The target was a lipoprotein, or possibly one domain of it, with this sequence: MKKHLSIGLSAFALAAMLSGCAGTGGTSTSTPPAAATTAPGSVAATSGPASTSSPAAAATDLKVADSSAGRIVVDGKGMSVYFYTKDVRDSGTSTCTGGCLEAWPPVLAAADTPTAEGVTGTVGTLATPEGRKQLTINGMPVYYYAKDLAAGDIRGQGVGGVWYLVAPSGDMITAAAGY

The starting design was a 70-residue helical minibinder: SKERKERFKRESKRLFKIVRERAKAPELTEDGFEDFWEAVGDGDDEESMRDTLEIFLKYIRKYILKILLN

Co-folded model of the target and the binder:
Amino acid sequence: MKKHLSIGLSAFALAAMLSGCAGTGGTSTSTPPAAATTAPGSVAATSGPASTSSPAAAATDLKVADSSAGRIVVDGKGMSVYFYTKDVRDSGTSTCTGGCLEAWPPVLAAADTPTAEGVTGTVGTLATPEGRKQLTINGMPVYYYAKDLAAGDIRGQGVGGVWYLVAPSGDMITAAAGY
Amino acid sequence: SKERKERFKRESKRLFKIVRERAKAPELTEDGFEDFWEAVGDGDDEESMRDTLEIFLKYIRKYILKILLN
Repeated sequence: MKKHLSIGLSAFALAAMLSGCAGTGGTSTSTPPAAATTAPGSVAATSGPASTSSPAAAATDLKVADSSAGRIVVDGKGMSVYFYTKDVRDSGTSTCTGGCLEAWPPVLAAADTPTAEGVTGTVGTLATPEGRKQLTINGMPVYYYAKDLAAGDIRGQGVGGVWYLVAPSGDMITAAAGY
Repeated sequence: SKERKERFKRESKRLFKIVRERAKAPELTEDGFEDFWEAVGDGDDEESMRDTLEIFLKYIRKYILKILLN
């Protein structure tokens, strides 16, 4: 009895705190399919005799921003991205799994072919076990840090001695940035 | 404070084990909890601990919902 009451009350209270709003009905069903599938996705072309073909206004997966740690790779919204030193370059897998991914969510590609501005390292993808595509730079997967709340936050730098910001070249920023 | 953070870890681990048992979720391993705790960072001020709690609750949220719906 006491153990069941304890978990029941805890789970209910935690769910209420986590959500902050009670209305789960209806909205979650209509949101997931933000059907941007109308994008033609035509960038695979070395065949582009067609002039520009630059996808104007296309969301860039990765770009470069200035920070107190120097120039760093960020996503299209300016959110910092990080390498995990326990990942193996070009392994085709990531080693941050389960609970690690809750703190360090993967940076996912918007389309099959990732796009980048100002990143001189090689941008690619790897397949997650769930069948999604996580961005890589020089064969290393990249992640967000869940405690970064806004563009410009770099709270993940040096966390645990294994998480580091990414330079535009695709190198880890491990130099003492003065933090 | 370090004492508050250690107490918070102990209570979170206790809840994690209860959720694993009640939701019949063997994938919620003790190693996975330790990996989460190490990954979430060392901040022990109130804001950092609040952020940690929110991330932890997201970690187990689908299992808590599974318990409540059963």

The site joined a helical stretch of the target (Gly99 to Ala103) with loops carrying Trp104, Tyr145 to Lys147, and Arg155. The binder's second and third helices covered this patch, while its first helix lay against the target's N-terminal segment. All structures and shifts in binding described here came from computation, not experiment. Each mutant was made from and compared with the baseline, the best design up to that point.

I18V shortened an isoleucine in the binder's first helix that rested against target Ile7. The edit was predicted to be tolerated, and the baseline stayed as it was. Valine had no lasting contact, which suggested that the interaction with Ile7 contributed little.

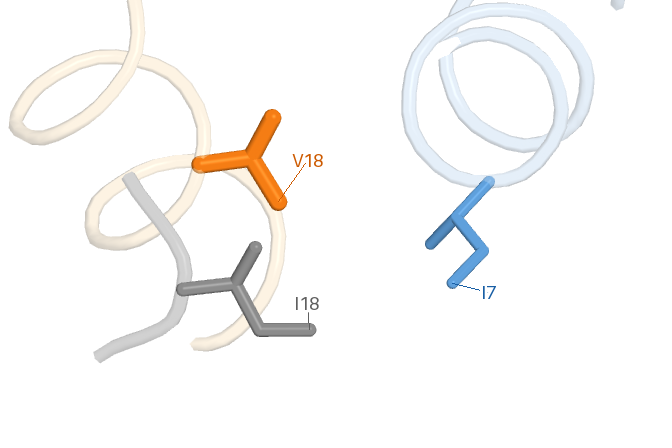
I18V beside target Ile7, with the old side chain gray, the new one orange and the target blue. Each close-up shows one of several predicted models, with close polar atoms joined by dashes; a bond that most other predictions lack is treated as absent in the text.

L57Y replaced a third-helix leucine that grazed target Leu18. Predicted affinity held level, so leucine remained. In a shifted pose, the tyrosine lay against target Ser10 and hydrogen-bonded to its backbone, evidently without net benefit.

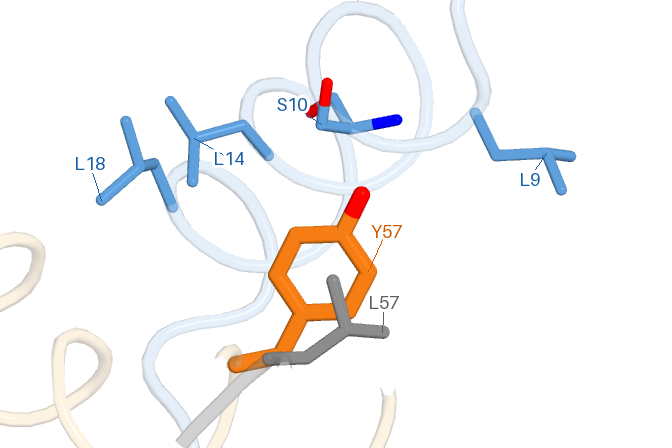
L57Y with target Leu9, Ser10, Leu14 and Leu18.

D51Q changed a third-helix aspartate that lay against target Lys147 and formed a salt bridge with target Arg155. This mutant outperformed the baseline in silico and replaced it. Glutamine gave up the salt bridge but stayed against Lys147 and hydrogen-bonded to its backbone, while binder Ser48 gained a hydrogen bond to the same lysine. A longer side chain able to donate a hydrogen bond probably suited this loop better than a short carboxylate.

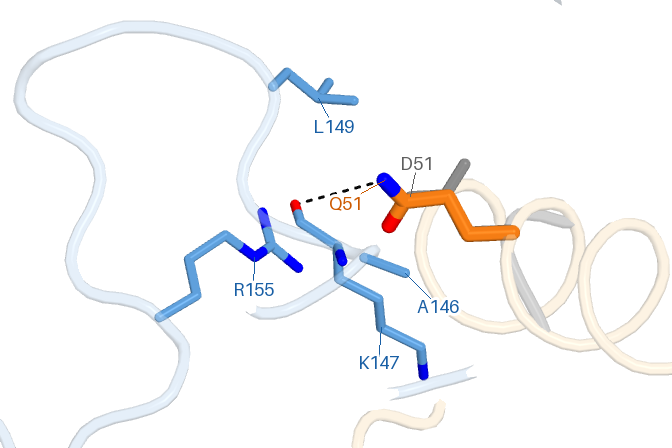
D51Q near target Lys147 and Arg155, with the old binder laid onto the new pose.

S12L/E47W/S48N altered the first and third helices together. Binder Ser12 had brushed target Leu14, binder Glu47 had skimmed target Leu149, and binder Ser48 had hydrogen-bonded to target Lys147. Predicted affinity rose, and all three edits were carried forward. As the pose adjusted, Trp47 settled against target Lys147, Leu149 and Arg155, Asn48 preserved the serine's hydrogen bonding, and Leu12 had no regular partner. An indole covering leucine and the long stems of two basic residues seemed the likeliest explanation, though the edits were not separated here.

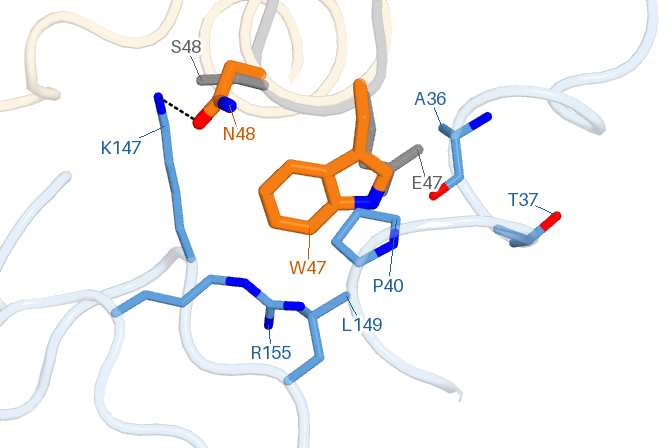
E47W/S48N near target Lys147, Leu149 and Arg155, with the old binder superposed on the new pose.

Q51N removed one methylene from the binder glutamine lying against target Lys147. It was predicted to weaken binding severely and was discarded. Asparagine only grazed target Lys147 and Leu149, and the backbone hydrogen bonds made by binder Ala39 and Val40 rearranged. Since aspartate and asparagine both trailed glutamine, reach appeared to matter, beyond simply having a neutral amide.

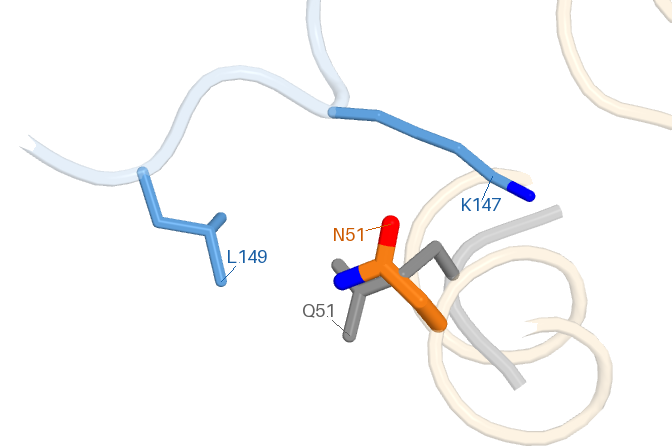
Q51N with target Lys147 and Leu149.

E54R reversed the charge of a third-helix glutamate that had no consistent target contact. The edit was predicted to be advantageous and entered the baseline. Arginine reached the backbone of target Ala146 and formed a hydrogen bond. Its length and donor groups probably let it engage a carbonyl that glutamate could not.

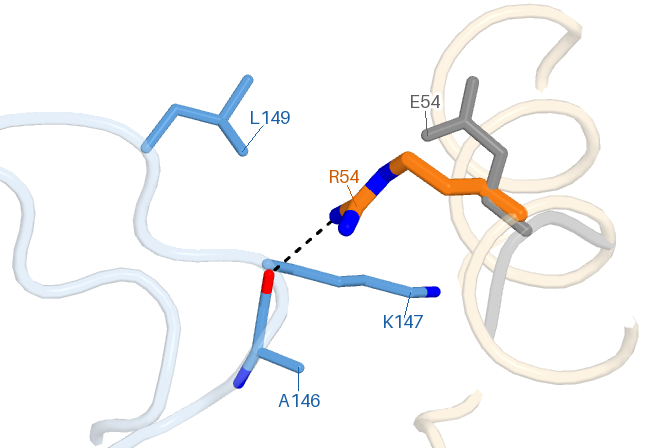
E54R with target Ala146, Lys147 and Leu149.

E30D shortened a second-helix glutamate with no regular partner on the target. Predicted affinity was essentially unchanged, and the edit was not kept. Aspartate retained the charge and likewise stayed out of the interface.

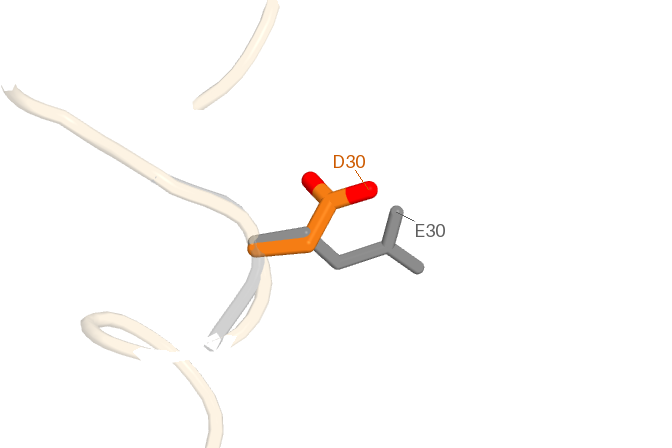
E30D, with the old binder laid onto the new pose and no target residue nearby.

E6K swapped acid for base at a first-helix position that did not engage the target. In silico the mutant matched the baseline, which was retained. Lysine found no partner either, so the charge there seemed unimportant.

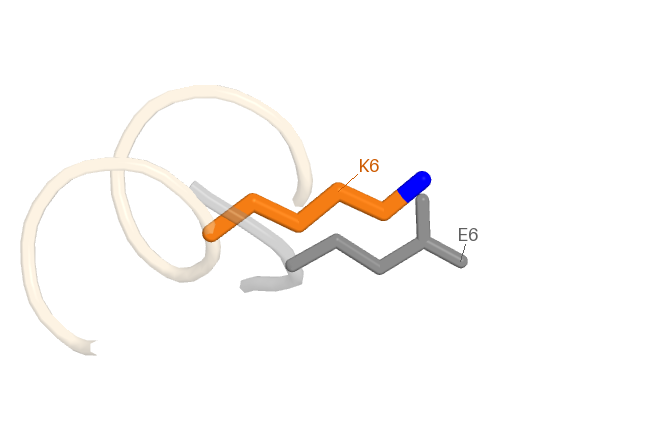
E6K, with no target residue close enough to draw.

K5A trimmed the neighbouring binder lysine, which also lacked a persistent target contact. Predicted affinity fell sharply, and lysine stayed. The pose moved, but alanine made no lasting contact either, and the contacts did not explain the loss.

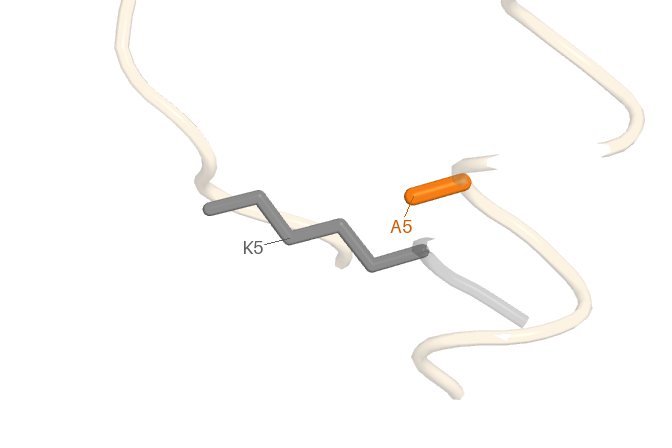
K5A, with no target residue in the vicinity.

D42F put an aromatic ring in the loop between the binder's second and third helices, where aspartate had no stable target contact. It was predicted to be tolerated but was not adopted. Phenylalanine found nothing to settle against, and a backbone hydrogen bond to target Lys147 passed from binder Val40 to Gly41, perhaps an even trade.

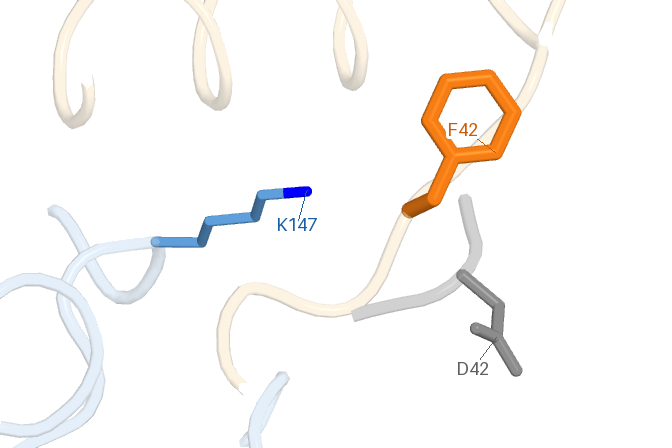
D42F near target Lys147, with the old binder superposed on the new pose.

V40F enlarged a second-helix valine that touched target Ala103 and made backbone hydrogen bonds to target Tyr145 and Lys147. The mutant underperformed in silico by a wide margin and was dropped. Phenylalanine contacted Ala103 and Lys147, but the position lost its bond to Tyr145. Binder Ala39 also lost its contact with target Cys100 and moved its hydrogen bond from target Trp104 to Tyr145, while binder Trp47 left target Leu149. The ring was probably too bulky for so close an approach.

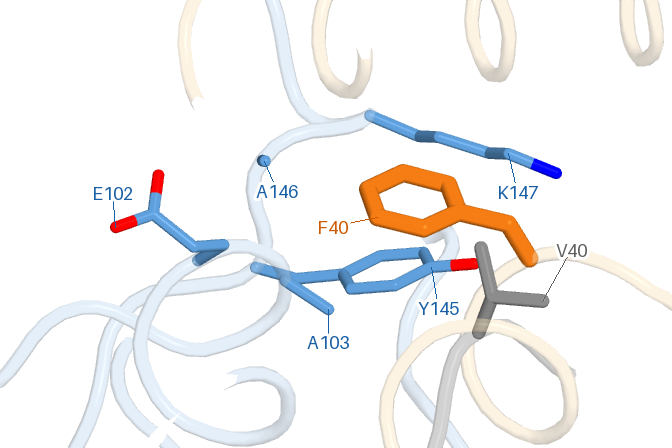
V40F among target Glu102, Ala103, Tyr145, Ala146 and Lys147.

K9R exchanged basic residues at a first-helix position without a regular target contact. Predicted binding stayed about the same, and the baseline stood. Arginine conserved the charge and also remained outside the interface.

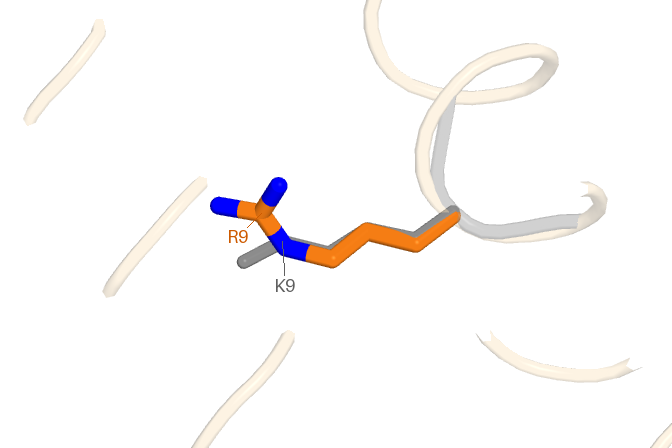
K9R, with the old binder overlaid on the new pose and no target residue nearby.

T29S removed a methyl group from a binder loop residue that did not engage the target. The edit was predicted to be neutral and was left behind. Serine made no lasting contact either, consistent with a position of little importance to the interface.

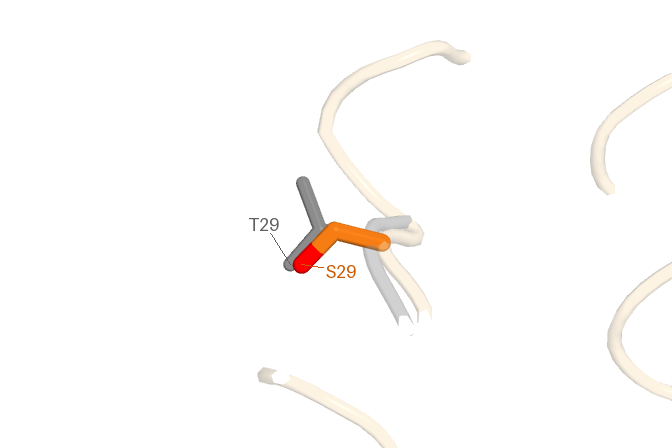
T29S, with the old binder laid onto the new pose and no target residue within drawing range.

L15K/R54A/L68F changed one position in the first helix and two in the third. In this baseline, neither binder leucine had a persistent target contact, whereas Arg54 hydrogen-bonded to the backbone of target Ala146. Predicted affinity fell, and none of the edits was kept. The hydrogen bond vanished, and none of the new residues engaged the target. Losing arginine was a plausible cause, given the earlier E54R result, but the other edits could have contributed.

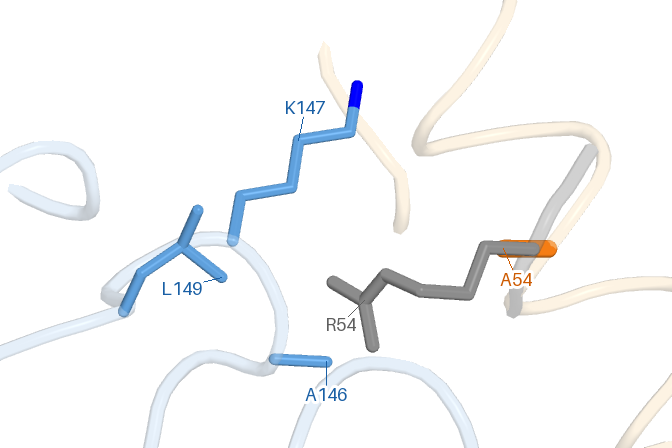
R54A with target Ala146, Lys147 and Leu149.

R22S shortened a first-helix arginine that had touched target Ile7 in the starting design but no longer had a steady partner. The mutant ran level with the baseline in silico, so arginine remained. Serine met target Lys3, and in the shifted pose binder Arg7 reached target Met17 while binder Phe8 reached target Leu14 and Leu18. Again, contacts with the N-terminal segment seemed to add little.

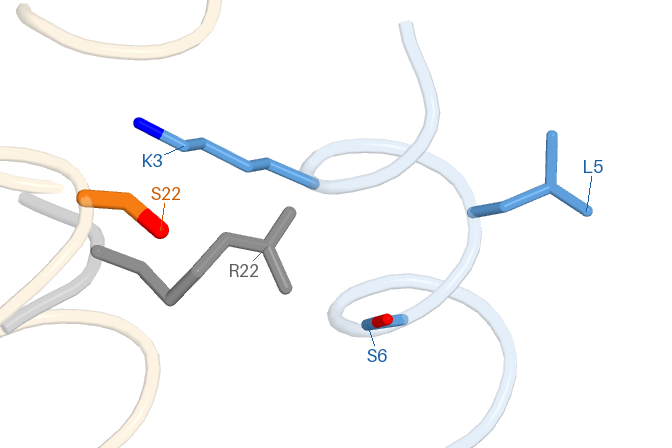
R22S with target Lys3, Leu5 and Ser6.

W47Y replaced the binder tryptophan lying across target Leu149 and Arg155. The edit was predicted to weaken binding, and tryptophan was retained. Tyrosine touched both residues and even added hydrogen bonds to Arg155 and the backbone of target Lys147. With both tyrosine and the earlier glutamate in view, broad ring surface appeared more valuable here than polar groups, whose bonds must compete with water.

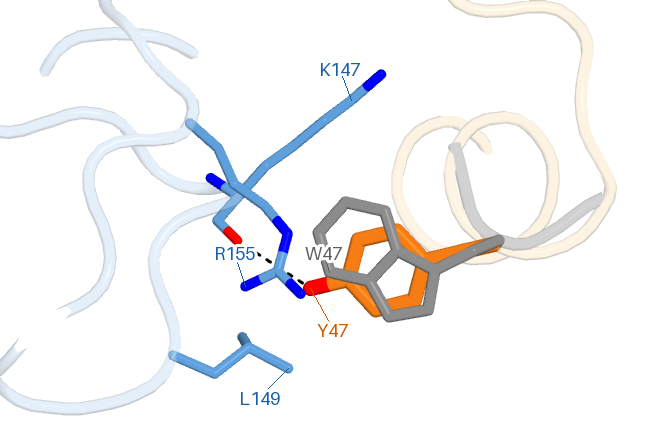
W47Y near target Lys147, Leu149 and Arg155, with the old binder superposed on the new pose.

The best design carried S12L/E47W/S48N/D51Q/E54R and far outperformed the start in silico, with a confidently modelled interface. Its sequence was: SKERKERFKRELKRLFKIVRERAKAPELTEDGFEDFWEAVGDGDDEWNMRQTLRIFLKYIRKYILKILLN

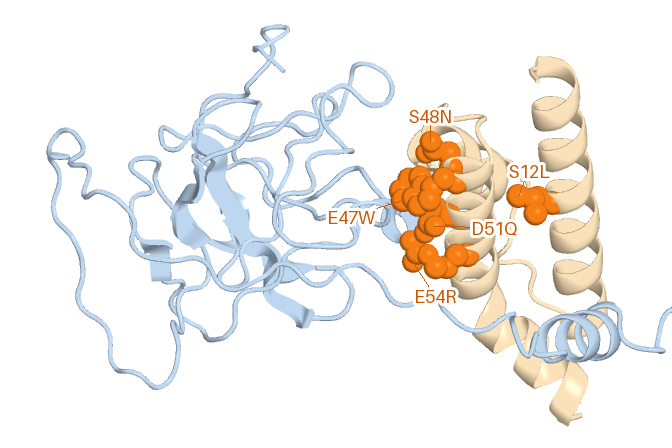
The final complex, with the target pale blue, the binder pale orange and side chains that differ from the start as orange spheres.

The predictions favored a binder whose third helix gripped the target loop around Lys147. That meant a broad aromatic, tryptophan, at binder position 47 over target Leu149 and Arg155, glutamine's reach at 51, and a long donor such as arginine at 54 for the backbone of target Ala146. Binder Asn48 and Thr52 supplied small polar side chains for hydrogen bonds to target Lys147. On the second helix, compact Ala39 and Val40 allowed backbone hydrogen bonds to target Trp104, Tyr145 and Lys147. Binder Phe36, Ile55 and Tyr59 provided hydrophobic and aromatic packing around target Gly99 and Glu102, though they were never varied.

The predictions disfavored a bulky ring at binder position 40, a shorter side chain at 51, a smaller ring at 47 and, less certainly, losing the arginine at 54. Extra contacts with the target's N-terminal segment brought no computed gain. Most single edits outside the interface were predicted to be tolerated, but the unexplained cost of K5A argued for keeping that lysine.